# Reading a Nanobody Interface, One Substitution at a Time

The target is a YhcH/YjgK/YiaL family protein from Lentisphaerota, and the binder is a nanobody; residues are numbered sequentially along each chain shown.

Target sequence: MIFDTLKNGSIYLPVHPEFKHVFRFLSRKDLSKLALGRHEIGRNGTFAIVQEYLTKDESEGFIECHRKYIDVQYVSSGIEKSGITAKSACTEATKYDKEKDFQKLKGRTDFITLNPSVFAIFFPDDGHMPCITAGKRKSKVRKIVFKIPC

Starting nanobody: QVQLQESGGGLVQAGGSLRLSCATSTHKISLLTLAWFRQAPGKEREFVAVLLPGSESTDYANSVKNRFTISRDNAKNTVYLQMNSLKPEDTAVYYCAADDISYYYRKRSSYDNWGQGTQVTVSS

Folding the sequences together gives this model.
Amino acid sequence: MIFDTLKNGSIYLPVHPEFKHVFRFLSRKDLSKLALGRHEIGRNGTFAIVQEYLTKDESEGFIECHRKYIDVQYVSSGIEKSGITAKSACTEATKYDKEKDFQKLKGRTDFITLNPSVFAIFFPDDGHMPCITAGKRKSKVRKIVFKIPC
Amino acid sequence: QVQLQESGGGLVQAGGSLRLSCATSTHKISLLTLAWFRQAPGKEREFVAVLLPGSESTDYANSVKNRFTISRDNAKNTVYLQMNSLKPEDTAVYYCAADDISYYYRKRSSYDNWGQGTQVTVSS
Repeated sequence: MIFDTLKNGSIYLPVHPEFKHVFRFLSRKDLSKLALGRHEIGRNGTFAIVQEYLTKDESEGFIECHRKYIDVQYVSSGIEKSGITAKSACTEATKYDKEKDFQKLKGRTDFITLNPSVFAIFFPDDGHMPCITAGKRKSKVRKIVFKIPC
Repeated sequence: QVQLQESGGGLVQAGGSLRLSCATSTHKISLLTLAWFRQAPGKEREFVAVLLPGSESTDYANSVKNRFTISRDNAKNTVYLQMNSLKPEDTAVYYCAADDISYYYRKRSSYDNWGQGTQVTVSS
């Protein structure tokens, strides 16, 4: 798992060939105007999903992991917290769903706060609990999730 | 697991309007990705509309944009599809769908929960 300021994004370019496309996309001046849903980036199956939602209580959350894709998560507006954990520290809550590239896990998490100054990268061995209310009040969040084939 | 039941289908003239309803078995529908799909005879089930959790953000198939509106009523645990300016090509069985996650919300395979469908027939 990587969690850093957006200004430090170039440090992680050597980690994966597709990360240059991700961080170039994040430098766009029109991020706030992108349509909801899927945007193709690069030529190797990397894409972005633009989402909007209201954050939820931790009691409504669940830990998830992926196998086909690395997630780069960037909150372009609003604030949320994300639970973080190692997949190896969790037990399976559901079977892996190949069509969704998705599995729920049971376990404990620590939390990181996502806002427009930072980003997080979740690899297949990382569990995360996204979309959690970070403060006293629910936040309307605009989030860009990059899916990088691995 | 969420149970879904559609209603409100029927026969309508071209240019007419119809509102579909989908009763859900959960009082937490605001936490779900809620969608409508449709299937014309001999065709694949296709995406119509989605309402994303929390923020009320929506997306529509191009063929129905500006004519159809998805909405929900949290107090009634019901999702709606308002269909205006109906065309004969809108004739299909309409299905309500729900899921916990919003990845790939245009894909049929992204949804674990489906209703039985309701027939909409638009005559010329």

Both the structures and the binding outcomes described here are computed predictions, not measurements.

## Leu52Ile

Q: Leu52 sits in CDR2, the nanobody's second binding loop. The starting design is not placed reliably on the target, so no contact can be assigned to this residue. Would Leu52Ile make the binder better?

A: Probably not; the mutant is predicted to be worse, and the starting design remains the current lead. Isoleucine is as greasy as leucine but branches closer to the backbone. With no dependable placement before or after, the contacts cannot say why that matters.

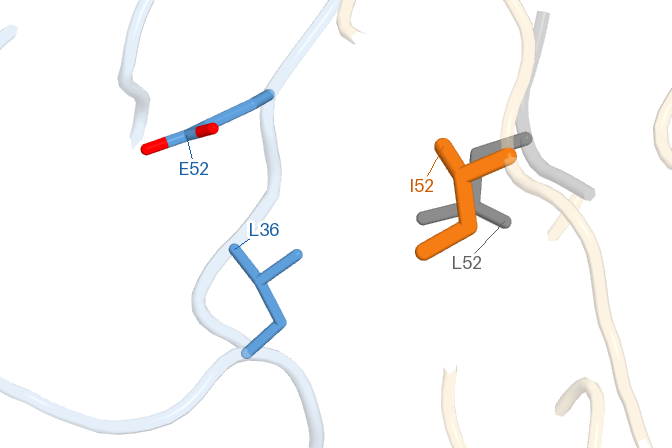
Close-up of the binder's Leu52Ile with target residues Leu36 and Glu52; the old side chain is gray, the new one orange and the target's residues blue. Only one of the repeated predictions is pictured each time, with dashes for its possible hydrogen bonds; the text counts only contacts that most of the models share.

## Gly54Leu

Q: Gly54, also in CDR2, has no side chain, and its contacts are still undefined. Explain whether the Gly54Leu mutant gains or loses affinity for the target compared with the current lead.

A: Neither; predicted affinity is about the same, and the lead does not change. Leucine adds a greasy side chain where there was none, but the mutant still lacks a trustworthy placement, so no new contact can be claimed for it.

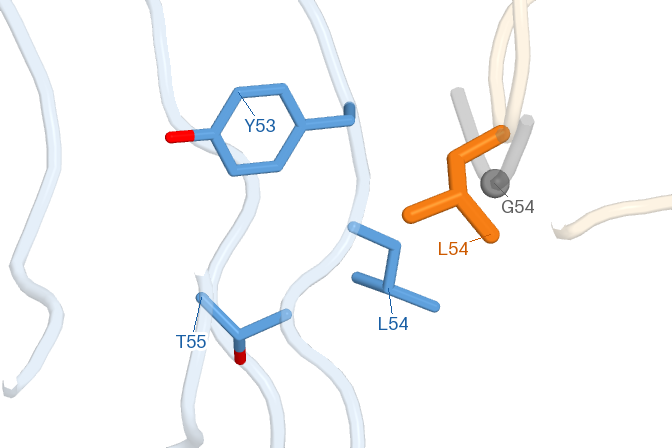
Close-up of the binder's Gly54Leu with target residues Tyr53, Leu54 and Thr55.

## Ser30Arg

Q: Ser30 lies in CDR1, the first binding loop. It is small, polar and uncharged, and its contacts are unknown. Relative to the current lead, is the Ser30Arg mutant a tighter or a looser binder of the target?

A: Tighter, by prediction, and the mutant becomes the current lead. Arg30 is now modelled in a salt bridge with the target's Glu60, although it also sits near Lys138, another positive charge. The likely reason for the gain is the pairing of opposite charges with Glu60, which seems to outweigh the unfavorable neighbor.

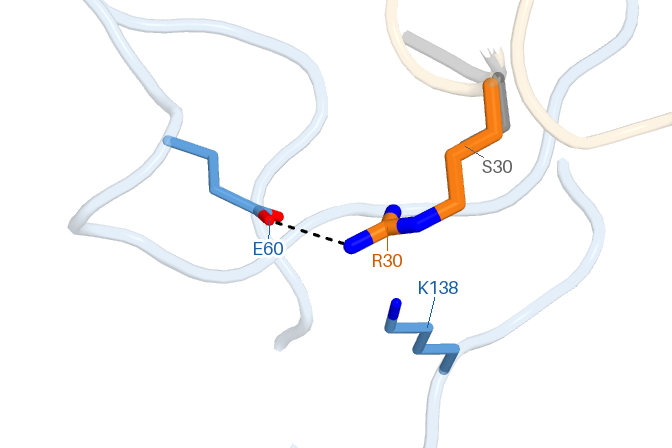
Close-up of the binder's Ser30Arg with target residues Glu60 and Lys138.

## Arg30Trp

Q: The same position now trades its charge for a large aromatic ring. Arg30 holds a salt bridge with the target's Glu60 and lies close to Lys138. Is Arg30Trp deleterious to binding of the target?

A: Yes, it is predicted to be deleterious, and Arg30 stays in the lead. The model no longer settles on a dependable placement. Tryptophan offers bulk but no positive charge, so it probably cannot replace the salt bridge with Glu60.

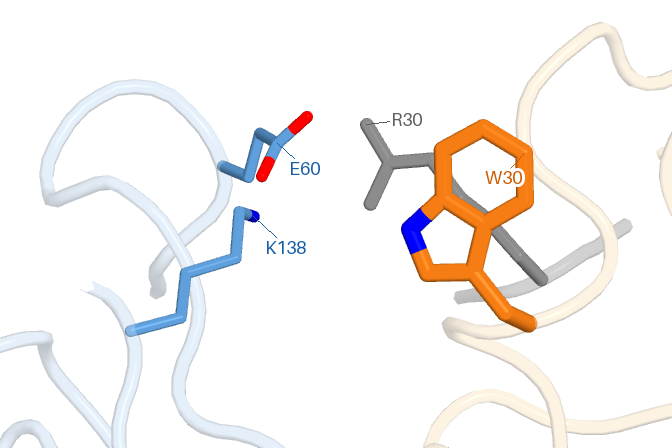
Close-up of the binder's Arg30Trp with target residues Glu60 and Lys138.

## Ser57Asp

Q: Ser57, in CDR2, forms a hydrogen bond to the target's Glu52. Aspartate is only a little larger, but it carries a negative charge. Could Ser57Asp weaken the interaction with the target?

A: Yes, it likely weakens it, and by a large margin; the lead keeps Ser57. The hydrogen bond disappears along with any reliable placement. A plausible reason is repulsion, since aspartate would bring a second negative charge toward Glu52.

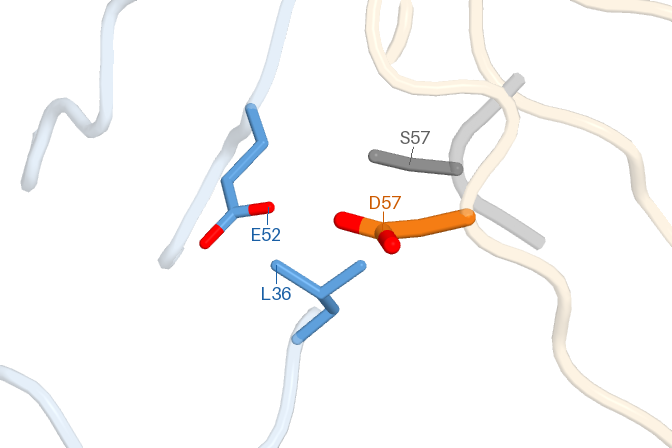
Close-up of the binder's Ser57Asp with target residues Leu36 and Glu52.

## Leu31Phe

Q: Leu31, in CDR1, rests against the target's Glu60, next door to Arg30. Phenylalanine is also greasy, but it is bigger, flat and aromatic. Does Leu31Phe strengthen how the binder holds onto the target?

A: No, predicted binding gets much weaker, and the lead is unchanged. The mutant has no well-defined placement. Because both side chains are hydrophobic, size or shape is the likelier culprit, though the contacts do not prove it.

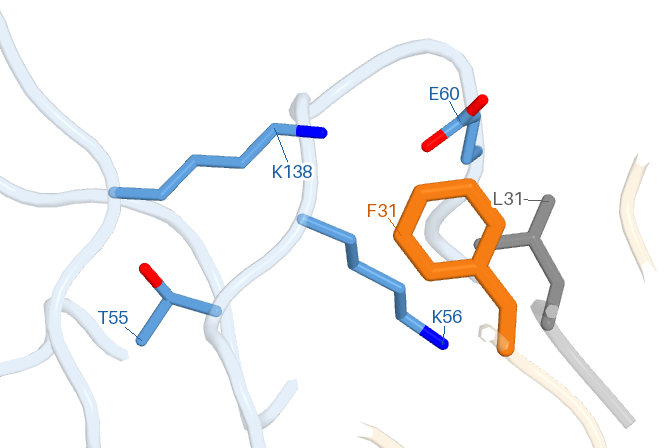
Close-up of the binder's Leu31Phe with target residues Thr55, Lys56, Glu60 and Lys138.

## Asp100Gly with Ser110Ile

Q: Two substitutions arrive together in CDR3, the third binding loop. Asp100 lies against the target's Phe62 and forms a salt bridge with Lys104, while Ser110 uses its backbone to hydrogen-bond to Lys100. Would Asp100Gly plus Ser110Ile make the binder better?

A: Probably not; the double mutant looks far worse, and the lead stands. Neither residue keeps an identifiable contact. Glycine has no charge to offer Lys104, which may contribute, but the pair was changed at once, so the loss cannot be divided between them.

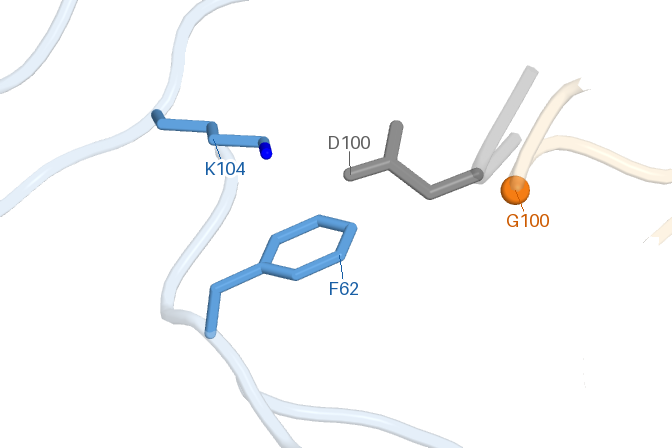
Close-up of the binder's Asp100Gly with target residues Phe62 and Lys104.

## Ile101Ser

Q: Ile101, in CDR3, packs against the target's Lys100 and Phe102. Serine is smaller and polar. Explain whether the Ile101Ser mutant gains or loses affinity for the target compared with the current lead.

A: It gains affinity, according to the prediction, and takes over as the current lead. Yet Ser101 makes no lasting contact with the target, so the substitution gives up packing and still comes out ahead. The contacts do not explain this result.

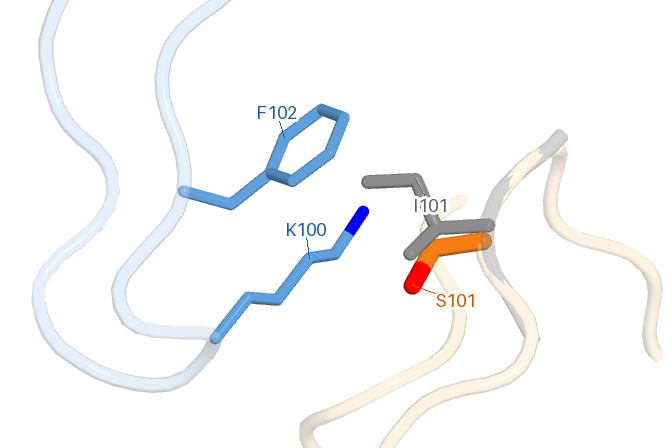
Close-up of the binder's Ile101Ser with target residues Lys100 and Phe102.

## Tyr105Lys

Q: Tyr105, in CDR3, packs on the target's Gly37, and its side chain hydrogen-bonds to that residue's backbone. Relative to the current lead, is the Tyr105Lys mutant a tighter or a looser binder of the target?

A: Looser, by prediction, so Tyr105 is retained. Lys105 only grazes the target's Lys100. Nearby, the binder's Tyr103 gains a hydrogen bond to His66 and Tyr104 moves onto Gly37, but Tyr104 gives up its packing on Phe47 and Lys100. One likely problem is placing a positive lysine near the positive Lys100.

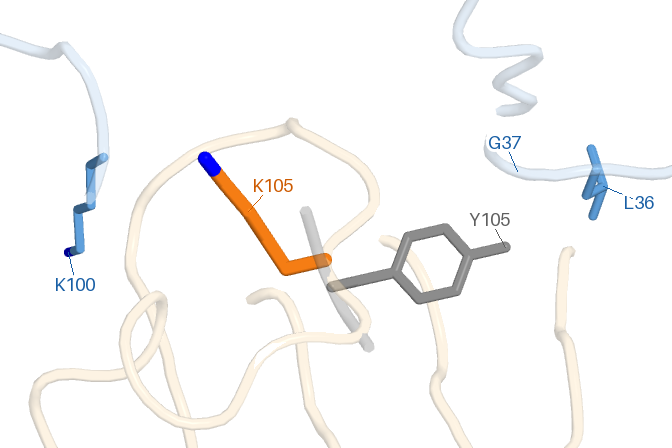
Close-up of the binder's Tyr105Lys with target residues Leu36, Gly37 and Lys100.

## Gly54Leu with Ser109Glu

Q: Gly54Leu returns, now in the current lead and alongside a CDR3 substitution. Gly54 shares a backbone-to-backbone hydrogen bond with the target's Leu54, and Ser109 packs on Glu99. Is Gly54Leu plus Ser109Glu deleterious to binding of the target?

A: No; it is predicted to be strongly advantageous, and the double mutant becomes the current lead. The binder's Leu54 keeps the backbone bond and adds packing on Tyr53 and Lys56. Glu109 still packs on Glu99, despite the matching negative charges.

Other contacts shift too. Asp99 now packs on Lys100, Ser101 on Phe102, and Lys107 forms a salt bridge with Glu99. In exchange, Ser57 loses its bond to Glu52, Tyr103 its packing on Phe102, and Tyr105 its bond to Gly37. Leucine's new greasy contact probably helps, but the pair's separate shares are unknown; Gly54Leu alone made little difference in the starting design.

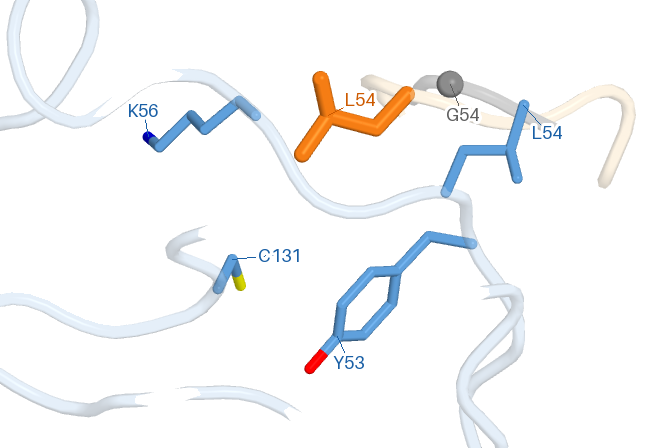
Close-up of the binder's Gly54Leu with target residues Tyr53, Leu54, Lys56 and Cys131.

## Asp100Tyr

Q: Asp100 packs on the target's Phe62 and Lys104, and forms a salt bridge with Lys104. Tyrosine is larger and aromatic, but neutral. Could Asp100Tyr weaken the interaction with the target?

A: Yes, it likely weakens it greatly, and Asp100 stays. No reliable placement survives. Tyrosine could in principle stack on a greasy surface, but it cannot supply the negative charge that pairs with Lys104, which is the probable reason for the loss.

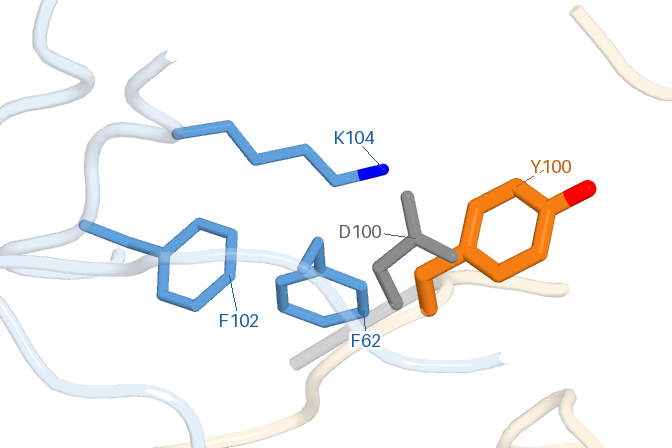
Close-up of the binder's Asp100Tyr, laid onto the earlier design's pose, with target residues Phe62, Phe102 and Lys104.

## Arg30Ser

Q: This substitution puts the original serine back into the improved design. Arg30 pairs with the target's Glu60 and sits near Lys138. Does Arg30Ser strengthen how the binder holds onto the target?

A: No, predicted binding gets far weaker, and the lead keeps Arg30. Ser30 has no lasting contact, although the binder's Leu54 picks up packing on Cys131. Serine is short and neutral, so the loss of the charge pair with Glu60 is the likely cause.

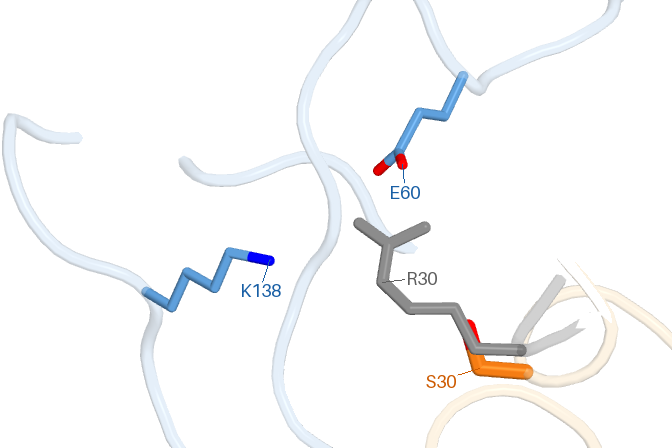
Close-up of the binder's Arg30Ser with target residues Glu60 and Lys138.

## Leu31Gln with Pro53Ile

Q: Leu31, in CDR1, packs on the target's Glu60, while Pro53, in CDR2, makes only slight contact with Tyr53. Would Leu31Gln plus Pro53Ile make the binder better?

A: Probably not; it looks far worse, and the lead is unchanged. Both residues lose any dependable placement. Glutamine swaps a greasy side chain for a polar one, which may hurt, but the two effects cannot be separated.

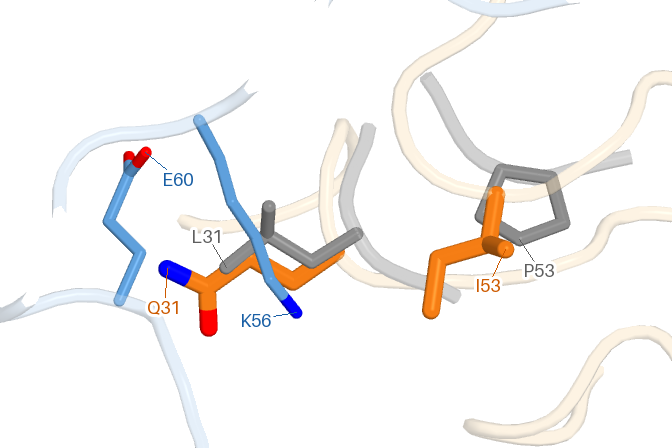
Close-up of the binder's Leu31Gln and Pro53Ile with target residues Lys56 and Glu60.

## Leu54Glu

Q: The binder's Leu54 packs on the target's Tyr53 and Lys56, and its backbone bonds with the backbone of the target's own Leu54. Explain whether the Leu54Glu mutant gains or loses affinity for the target compared with the current lead.

A: It loses affinity, by a large predicted margin, so Leu54 remains. The placement becomes unreliable. A negative charge near Lys56 might sound appealing, but it seems not to make up for losing leucine's greasy surface.

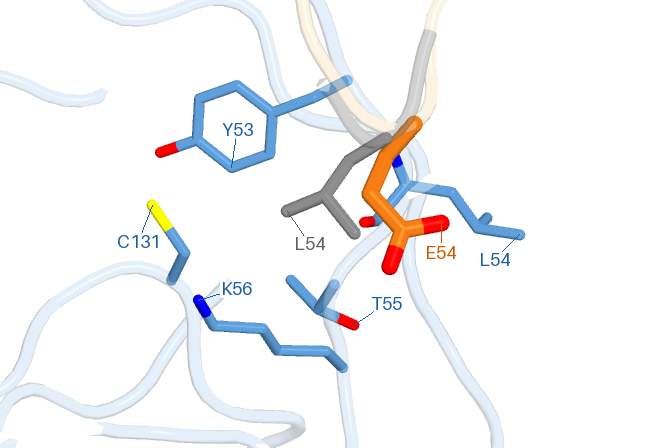
Close-up of the binder's Leu54Glu with target residues Tyr53, Leu54, Thr55, Lys56 and Cys131.

## Asp100Thr

Q: Asp100, with its Lys104 salt bridge and its packing on Phe62 and Lys104, is now exchanged for a residue of similar size. Relative to the current lead, is the Asp100Thr mutant a tighter or a looser binder of the target?

A: Much looser, by prediction, and the lead holds. Again the placement is lost. Since threonine is close to aspartate in size but neutral, the missing negative charge is the likeliest explanation.

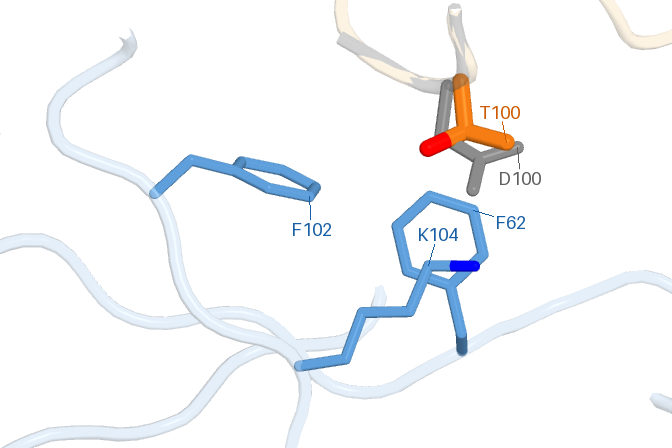
Close-up of the binder's Asp100Thr, laid onto the earlier design's pose, with target residues Phe62, Phe102 and Lys104.

## Leu54Ala

Q: Alanine keeps position 54 nonpolar but trims most of the side chain that packs on the target's Tyr53 and Lys56. Is Leu54Ala deleterious to binding of the target?

A: Yes, it is predicted to be severely deleterious, and Leu54 stays in the lead. No confident placement remains. Alanine is probably too small to recover leucine's packing.

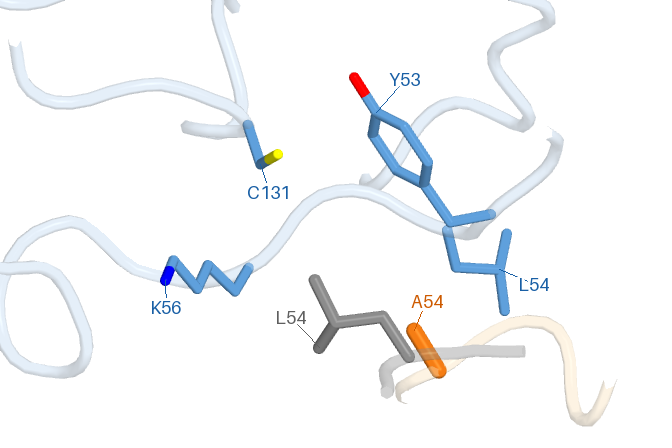
Close-up of the binder's Leu54Ala, laid onto the earlier design's pose, with target residues Tyr53, Leu54, Lys56 and Cys131.

## Asp112Leu

Q: Asp112, in CDR3, forms a salt bridge with the target's Lys100 but also lies near Asp97, a like charge. Could Asp112Leu weaken the interaction with the target?

A: Yes, it likely weakens it, and Asp112 is kept. Leu112 touches Asp97 and Lys100 only lightly, while the binder's Ser110 gains packing on Lys100. Leucine removes the repulsion but also the salt bridge, and losing the latter probably costs more.

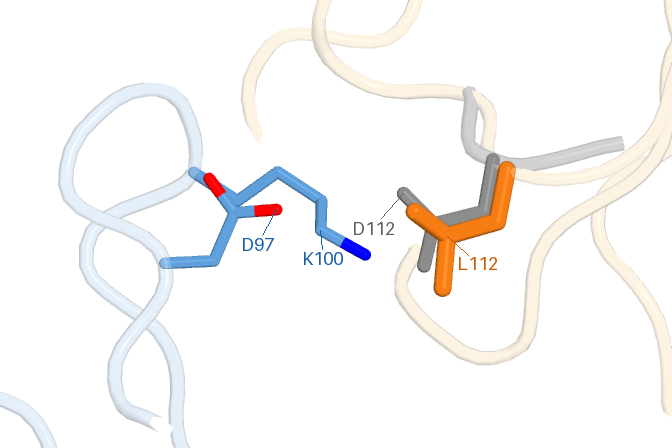
Close-up of the binder's Asp112Leu with target residues Asp97 and Lys100.

## The design that stands at the end

The overall best is the Gly54Leu plus Ser109Glu double mutant, which also carries Ser30Arg and Ile101Ser. It is predicted to bind far better than the starting design.

Final nanobody: QVQLQESGGGLVQAGGSLRLSCATSTHKIRLLTLAWFRQAPGKEREFVAVLLPLSESTDYANSVKNRFTISRDNAKNTVYLQMNSLKPEDTAVYYCAADDSSYYYRKRESYDNWGQGTQVTVSS

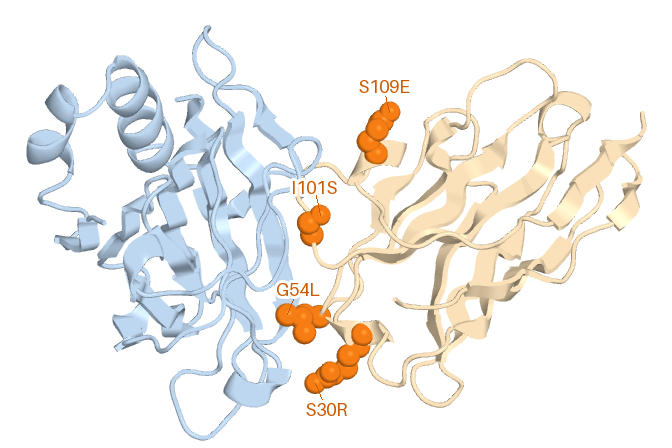
The whole final complex, with the target pale blue, the binder pale orange and the side chains that differ from the start shown as orange spheres.

## What this target wants from a binder

The predictions favor charges matched to the target's own. Position 30 wants a positive side chain facing Glu60: arginine beats both serine and tryptophan. Position 100 wants a negative one facing Lys104, since tyrosine and threonine each fail there; glycine fails too, though only alongside another change. Position 112 also favors aspartate over leucine, opposite Lys100.

Between these charges, the predictions favor fitted greasy contacts. At position 54, leucine outperforms alanine and glutamate in the final setting, while its advantage over glycine appears only in company with Ser109Glu. At position 31, leucine beats phenylalanine, and glutamine does poorly in a paired change. CDR3 adds Tyr103 against Ile49, Val145 and Lys147, and Tyr104 against Phe47 and Lys100, though neither tyrosine was itself varied.

What to avoid is a neutral residue where a salt bridge forms, a negative charge at position 57 near Glu52, and a lysine at position 105 near Lys100; these last two were tested only in earlier leads. Extra packing is not always rewarded either: serine is favored over isoleucine at position 101, for reasons the contacts leave open.